Nanobody variants against the CID domain of a C. elegans protein

The target was the CID domain of CID domain-containing protein 1 from Caenorhabditis elegans.

Target sequence: MADFTEQTLRQKLTNLSNHPSSIQTTSAWLLQNHSNRELIIRVWLKTVKKETHGSKIVNLLYVANDVSQNARKTCPQFKDEFFPAIESSFRHAIELKNAKEVEHAIGKLINVWKDRQIFTPSQCKRLHEVHQQVK

Starting nanobody, numbered sequentially rather than by an antibody scheme: QLQLVESGGGLVQAGGSLRLSCTASGSTFYMGWFRQGPGKEREFVASINVDIDLTYYADSVKGRFTISRDNAKNTLYLQMNSLKSEDTAVYYCAALAPQEYSPDYQHWGKGTRVTVSS

This is the structural model for those sequences.
Amino acid sequence: MADFTEQTLRQKLTNLSNHPSSIQTTSAWLLQNHSNRELIIRVWLKTVKKETHGSKIVNLLYVANDVSQNARKTCPQFKDEFFPAIESSFRHAIELKNAKEVEHAIGKLINVWKDRQIFTPSQCKRLHEVHQQVK
Amino acid sequence: QLQLVESGGGLVQAGGSLRLSCTASGSTFYMGWFRQGPGKEREFVASINVDIDLTYYADSVKGRFTISRDNAKNTLYLQMNSLKSEDTAVYYCAALAPQEYSPDYQHWGKGTRVTVSS
């Protein structure tokens, strides 16, 4: 049992790996703590903006995906409030050098969110326009 | 309730190959394979995020096992190559459904037995 604190939140987000349960376990913990979603989203975005390695940014994006897709029953506001931070993270990511891995992940996520109606058509269009600026 | 039905287990010689299947009766967000060998705890083998085909493997099976999915058939596969006696186990299919997200898989098949003879 990890108590929710800003320090624990920073540690979990900074230490994300592609290890089998790292993304899943972290996302589940965030969903359990949805009452702290404002802080979660703010620290998540700050972590993305401090990160320079594409693979670590991809792990953070996959956490946002898991949370956004799975919050509807318990806290639909989590998904809606996450969207501006997700858009900001995409704008940050396209400015990174050698960001092909992140560009690929962004493209996949936009398609999934559109197909599953996670975000509105207008929101998905905004993300697509950001993604197009990478090319 | 989401149901998972495994198939494809059997007896195979060391160095051989086997493909396991798991058909799901409903929507999934993550799916995975776990195994329990004689006298051992159940351990993770491989998982896949259904939407983005993000895969993860236990170190003991990397390069030998491949997880994949046929979305049209709602079926998960585990291709097991270069089998070793240590791979002998009951293999379980597991899943997380959308909106039932948790740190542990909540839906499990009954398992399929794999025996690797030397």

None of these binders was made or assayed, so every structure and effect on binding is a prediction.

1. The first variant was I52L/Y101I. Binder I52 had rested against target Y62, with a backbone hydrogen bond to K108. Binder Y101 had covered the target's helical residues Q24, S27, A28, L31, D66 and N70, hydrogen bonding to D66. The variant was expected to be a stronger binder and became the parent sequence. Leucine kept the old contacts and also lay against target K108 and L109, while isoleucine retained S27, A28, L31 and N70. The backbone of binder S102 and P103 gained hydrogen bonds to target Q24. This variant alone could not show which replacement mattered.

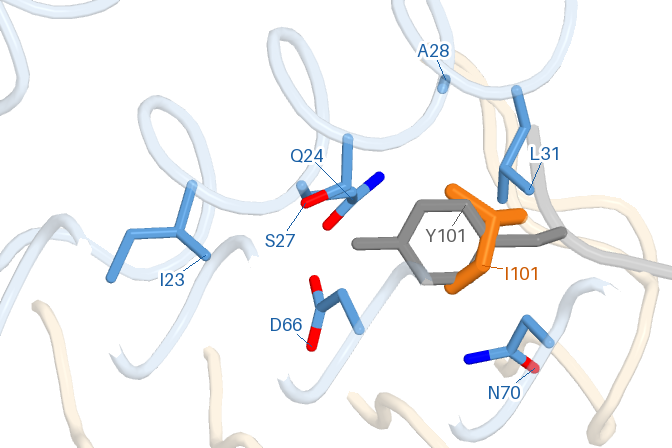
Y101I is shown with the old side chain in gray, the new one in orange, and target residues including S27, A28, L31, D66 and N70 in blue. Dashes in these pictures mark polar contacts in a single prediction; the discussion ignores those that don't recur across predictions.

2. I101Y restored tyrosine where the binder's isoleucine had touched target S27, A28, L31 and N70. By the model, the variant was about as likely to bind, and isoleucine stayed. Tyrosine recovered target Q24 and the D66 hydrogen bond, but other contacts lapsed, including the bond from binder D51 to target Q69. Since either residue served at position 101, the earlier gain probably came from I52L.

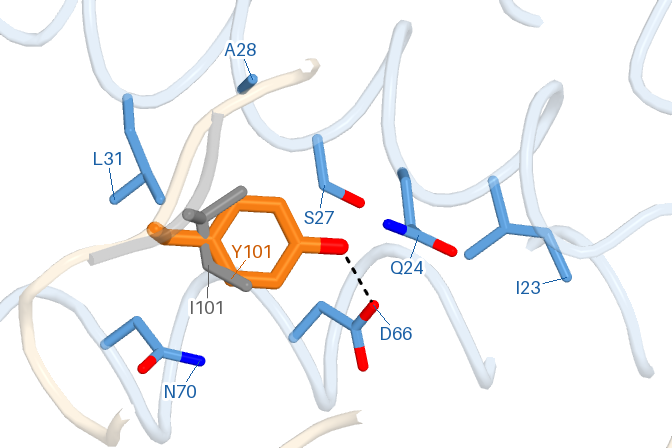
I101Y is shown among target Q24, S27, A28, L31, D66 and N70.

3. Q99G removed a binder side chain that had leaned on target N70 and K73 and hydrogen bonded to the backbone of Q69, R72 and K73. It was expected neither to help nor to hurt, and was not kept. Glycine preserved a backbone hydrogen bond to target N70. The glutamine's bonds may have added little because water could supply similar ones.

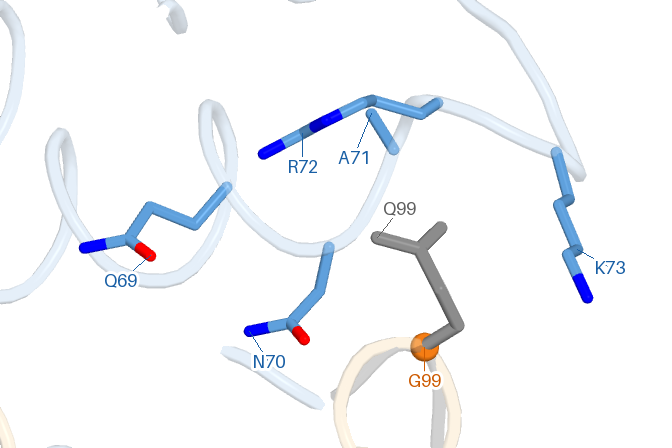
Q99G is shown beside target Q69, N70, R72 and K73.

4. L54M replaced a binder leucine that had touched Y62 on a target helix. The expected binding was essentially unchanged, so leucine remained. Methionine reached target P20 and I23 as well as Y62. The cost of ordering its flexible chain may have offset the extra contact.

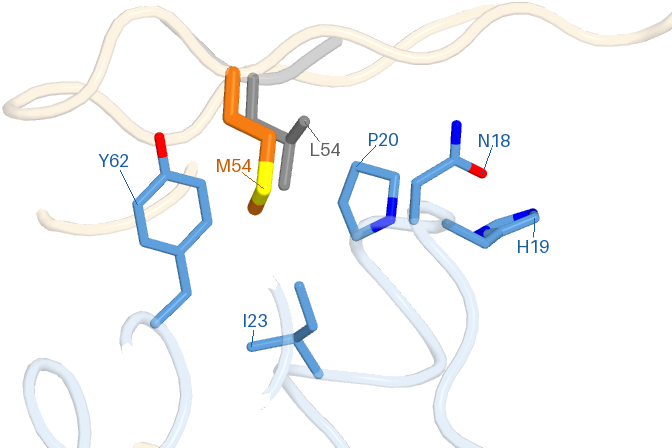
L54M is shown near target P20, I23 and Y62.

5. I101H put a polar ring where the binder's isoleucine had met target S27, A28, L31 and N70. This was expected to hurt and was dropped. Histidine kept target A28 and L31 and made hydrogen bonds to Q32 and T74, but left S27 and N70. Binder S102 and P103 lost their backbone bonds to target Q24, suggesting that the new polar partners drew the loop out of position.

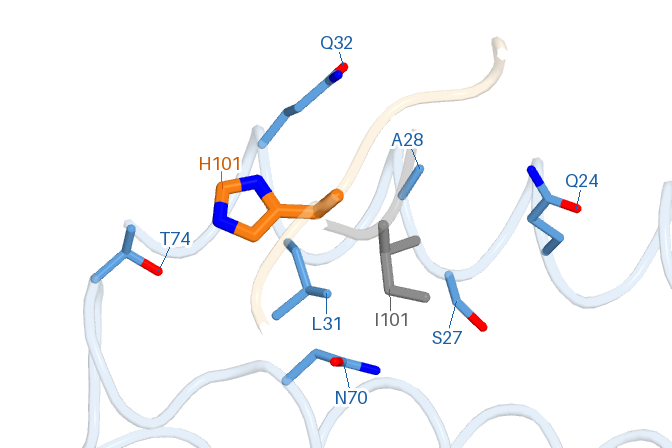
I101H is shown with target A28, L31, Q32, N70 and T74.

6. I101Q/Y105N changed that same isoleucine together with binder Y105, which had only grazed target Q24. The variant was far less likely to bind, by the model, and was discarded. It could not be placed reliably on the target, so its contacts were unknown. Losing nonpolar contact with target A28 and L31 was a plausible cause, although the two replacements were not separated here.

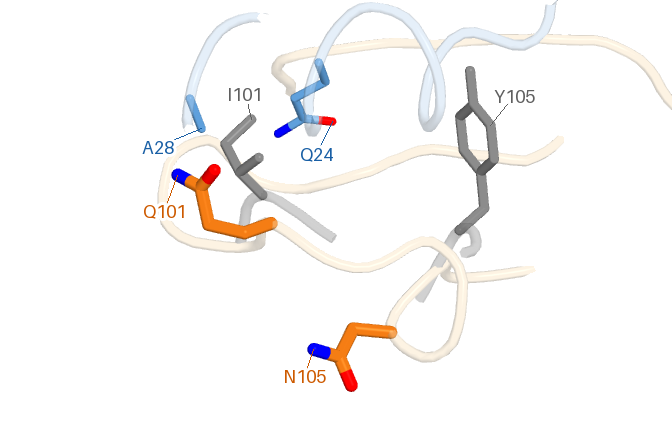
I101Q/Y105N is shown near target Q24 and A28, with the parent binder overlaid on the new pose.

7. In P98V/Q99G, the binder lost a proline that had brushed target N70 and the glutamine that had bonded to the backbone of target Q69, R72 and K73. A weaker binder was expected, and the parent sequence stood. Valine made only marginal contacts, while binder I101 left target N70 and binder D51 lost its bond to target Q69. Because Q99G alone had been neutral, the likely cause was P98V, perhaps by loosening a loop that now also held glycine.

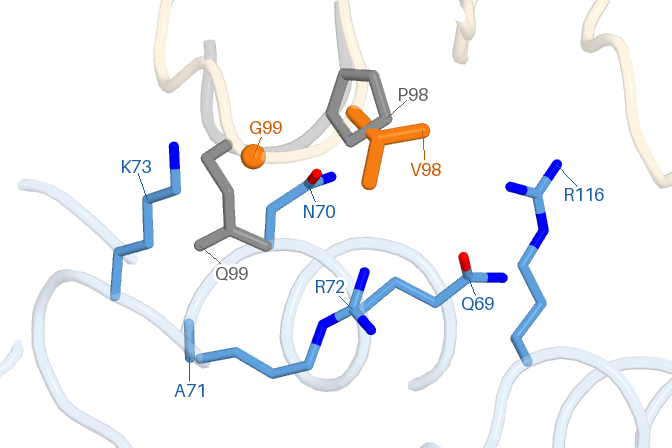
P98V/Q99G is shown beside target Q69, N70, R72, K73 and R116.

8. L54V shortened the binder side chain resting on target Y62. The replacement was expected to help and entered the parent sequence. Valine still touched Y62, and binder Y105 settled against target Q24. These contacts did not clearly explain the gain, though a compact, branched residue may have fitted with less strain.

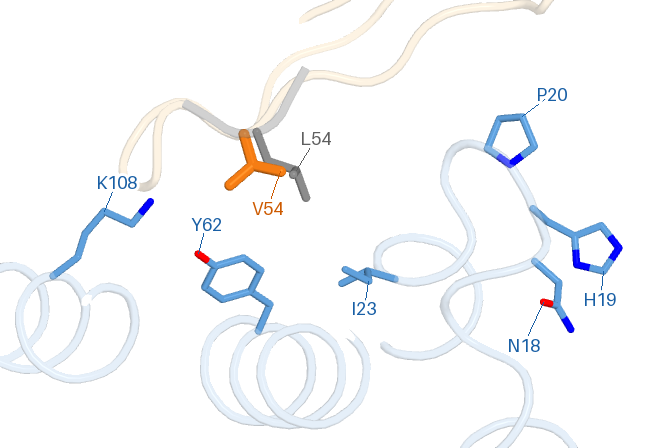
L54V is shown near target P20, I23, Y62 and K108.

9. Y30W/P103T altered binder Y30, which had touched target Q24 and hydrogen bonded to D66, and binder P103, which had touched target M1 and A28. By the model, binding was about equally likely, and neither replacement was retained. Tryptophan kept the D66 bond and added target I23, while threonine met target T25. Losses elsewhere, including binder L52's backbone bond to target K108, may have cancelled any benefit.

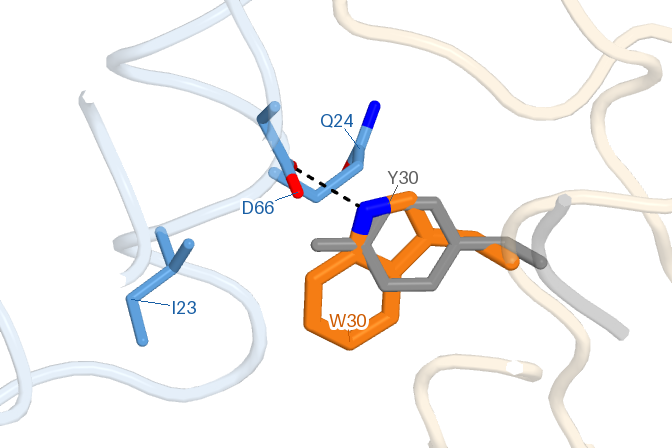
Y30W is shown with target I23, Q24 and D66.

10. F29Y/I101D added a hydroxyl to the binder ring lying on target D66, Q69 and N70, and put an acid where isoleucine had touched target S27, A28, L31 and N70. The pair was expected to hurt and was set aside. Tyrosine kept the ring's contacts and hydrogen bonded to target N65 and D66, but aspartate held only L31. A charge on this largely nonpolar patch was the likelier problem, though neither replacement was tried alone.

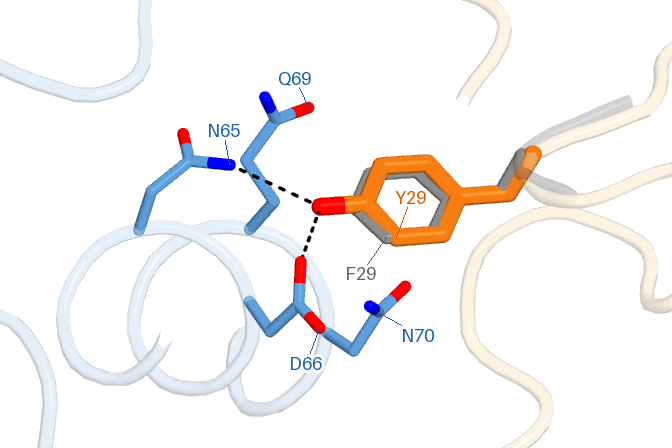
F29Y is shown against target N65, D66, Q69 and N70.

11. F29L exchanged the binder ring spanning target D66, Q69 and N70 for a smaller aliphatic group. The variant was expected to be a much weaker binder, so phenylalanine stayed. Leucine scarcely reached those residues, and binder I101 came away from target S27 and A28. A broad, flat ring seemed necessary to cover this stretch of helix and perhaps to support the neighboring binder loop.

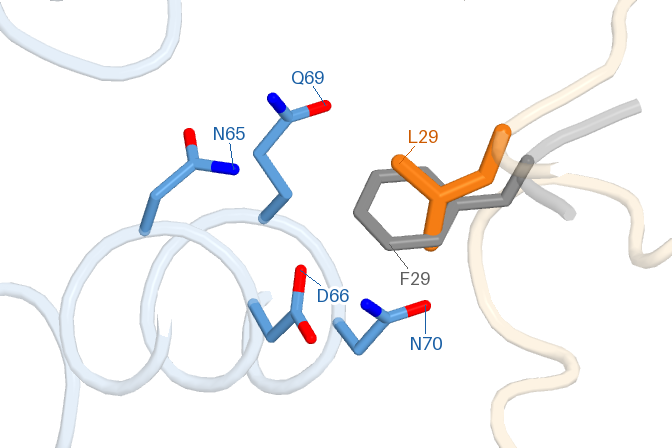
F29L is shown beside target N65, D66, Q69 and N70.

12. Y105I replaced a binder tyrosine that by now both touched and hydrogen bonded to target Q24. The model made this variant less likely to bind, and it was not kept. Isoleucine found no stable partner, binder I101 lost target S27, and binder P103 lost target A28. Branching so close to the backbone may have disturbed the loop's shape.

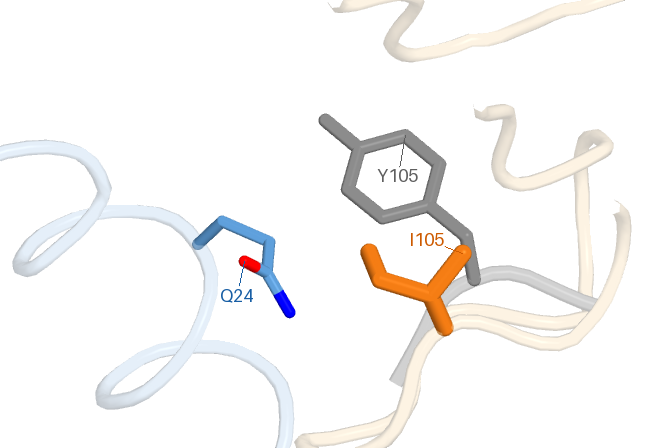
Y105I is shown with target Q24.

13. Q99L put a nonpolar residue in place of the binder glutamine that had touched target N70 and K73 and bonded to the nearby target backbone. It was expected to help slightly and joined the parent sequence. Leucine rested on N70 and kept the backbone hydrogen bond to it. As with Q99G, the side-chain bonds appeared dispensable, and leucine may have covered N70 at a lower cost in shedding water.

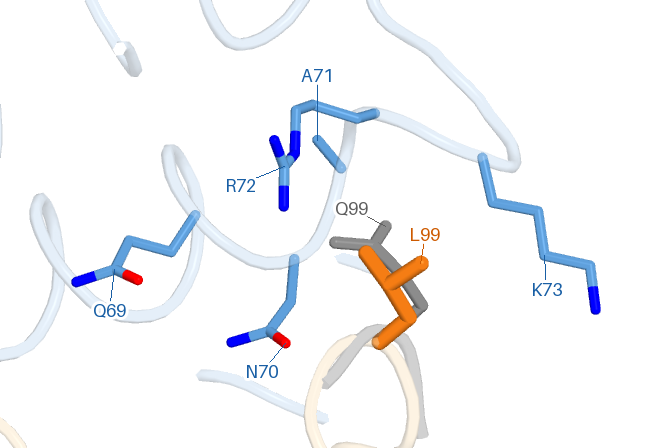
Q99L is shown beside target Q69, N70, R72 and K73.

14. L99G/Y105P removed the binder leucine lying on target N70 and the tyrosine bonded to target Q24. Together they were expected to hurt greatly, and both were dropped. Glycine kept only the backbone bond to N70, proline hardly met Q24, and binder S102 lost its own bond to Q24. Glycine had been tolerated earlier, so proline's restricted backbone was the stronger suspect, although the combination could have mattered.

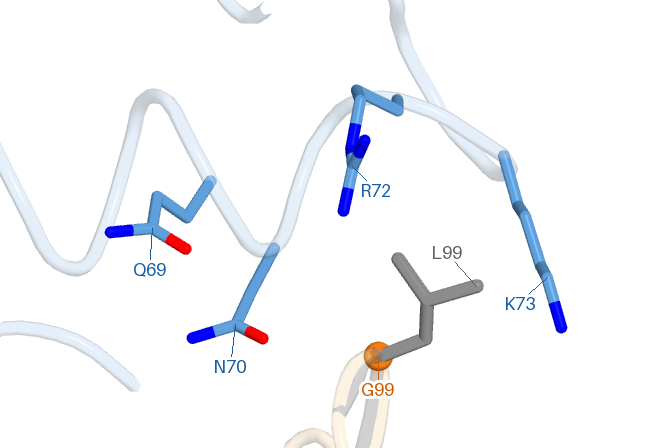
L99G is shown near target Q69, N70, R72 and K73.

15. N49L changed a binder residue in only glancing contact with target N65 and D66. The variant was expected to be neither stronger nor weaker, and asparagine remained. Leucine was just as peripheral. Binder L52 gained target V112 while binder D51 lost its bond to target Q69, in what looked like an even trade.

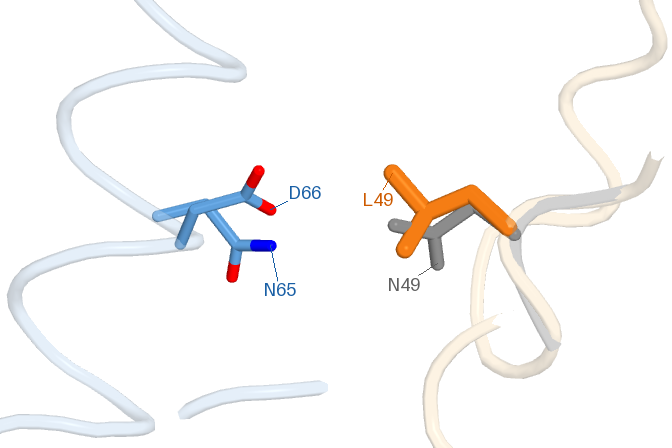
N49L is shown with target N65 and D66.

16. V54Y introduced a large ring where the binder's valine had touched target Y62. By the model, this variant was probably less likely to bind, so valine stayed. Tyrosine kept Y62 and reached target I23, but binder Y56 lost I23 and binder I101 lost target A28 and N70. The extra bulk may have shifted the binder on the target.

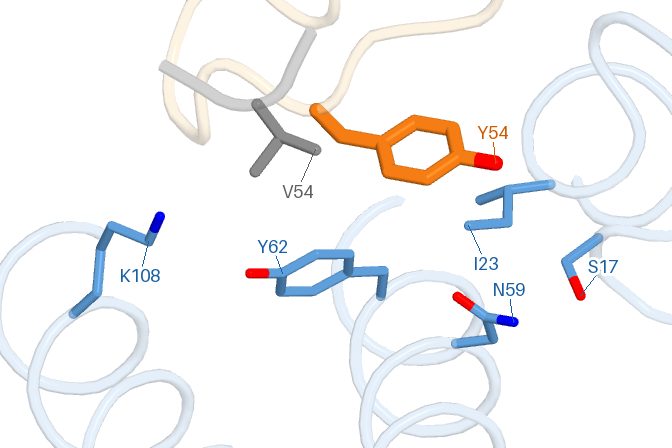
V54Y is shown among target I23, N59, Y62 and K108.

17. P98V/I101E replaced the binder proline that had skimmed target N70 and the isoleucine seated on target S27, A28, L31 and N70. The result was expected to be a weaker binder and was rejected. Valine had no lasting contact, glutamate only grazed target Q32, and binder Y56 left target P20 and I23. Both a looser loop and a charge at the nonpolar patch could have contributed.

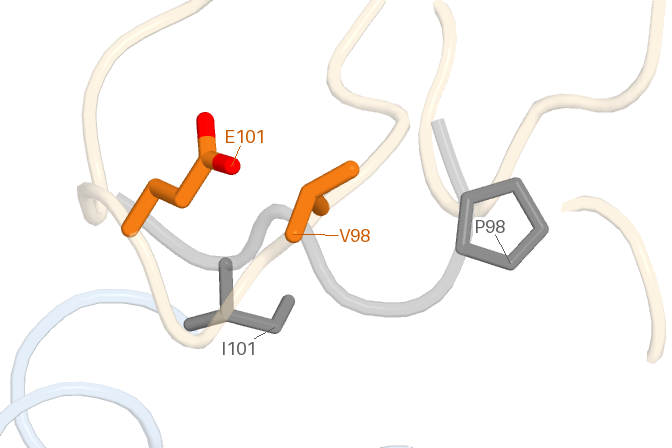
P98V/I101E is shown with the parent binder overlaid on the new pose and no target residues drawn.

18. Y56V/P103K changed binder Y56, which had lain on target P20 and I23, and binder P103, which had touched target M1. Little change in binding was expected, and the parent sequence was retained. Valine kept P20, and lysine met target T25. Together with the earlier variant containing P103T, this suggested that position 103 was permissive.

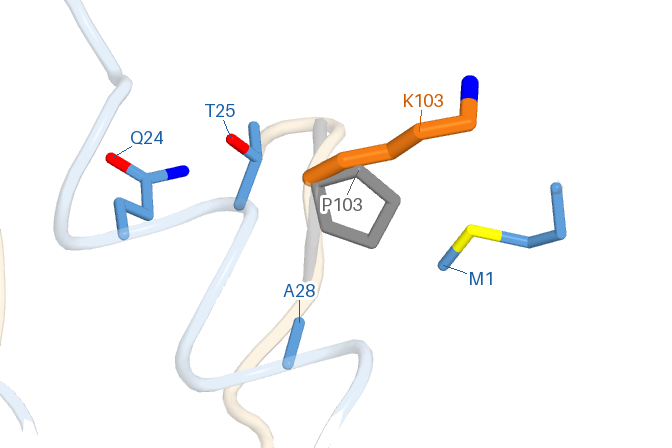
P103K is shown near target M1, Q24, T25 and A28.

19. Y105N, now alone, replaced the binder tyrosine that had touched and hydrogen bonded to target Q24. By the model, it was about as likely to bind as the parent sequence, which stayed unchanged. Asparagine made no consistent contact, but binder I101 took over from S102 in forming a backbone bond to Q24. The tyrosine's contacts thus seemed dispensable, implying that Y105I had hurt through loop shape. The result also pointed to I101Q as the main liability in variant 6, although the parent sequence had since changed.

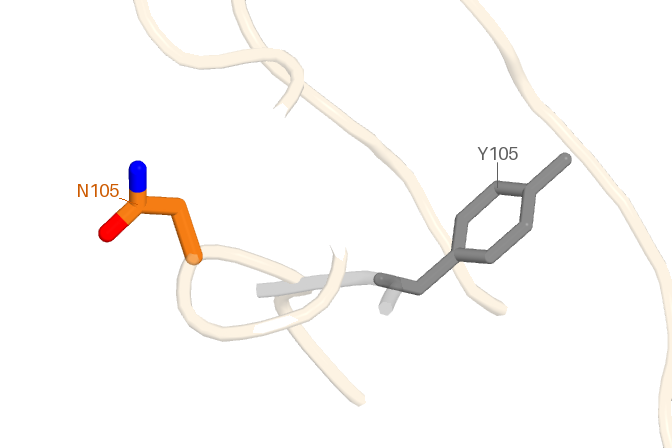
Y105N is shown with the parent binder overlaid on the new pose and no target residues drawn.

The best design overall carried I52L/L54V/Q99L/Y101I and was expected to be a far stronger binder than the starting nanobody, with a confidently modelled interface.

Final sequence: QLQLVESGGGLVQAGGSLRLSCTASGSTFYMGWFRQGPGKEREFVASINVDLDVTYYADSVKGRFTISRDNAKNTLYLQMNSLKSEDTAVYYCAALAPLEISPDYQHWGKGTRVTVSS

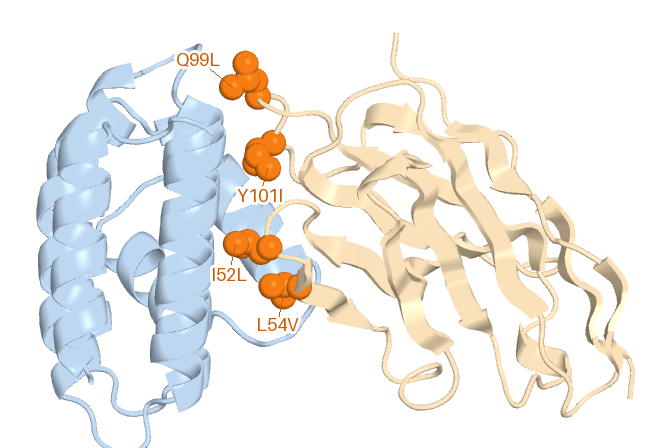
The final complex is shown with the target in pale blue, the binder in pale orange, and the I52L/L54V/Q99L/Y101I side chains as orange spheres.

The predictions favored an aromatic ring at binder position 29 over target D66, Q69 and N70, and isoleucine or tyrosine at 101 against target S27, A28 and L31. Around target Y62, they favored leucine at binder position 52, reaching target K108 and L109, with a compact valine at 54. Leucine at binder position 99 offered a small advantage on target N70. The modelled interface also held a hydrogen bond from binder Y30 to target D66 and a salt bridge from binder D51 to target R116, though D51 was never varied.

The predictions argued against leucine at binder position 29, histidine at 101, isoleucine at 105 and probably a bulky ring at 54. On the evidence of paired replacements, they also disfavored glutamine or an acid at 101, the loss of P98 and a proline at 105. Binder positions 49, 56 and 103 appeared more forgiving. Overall, the model favored well-fitted nonpolar contact and an undisturbed binder loop over additional hydrogen bonds.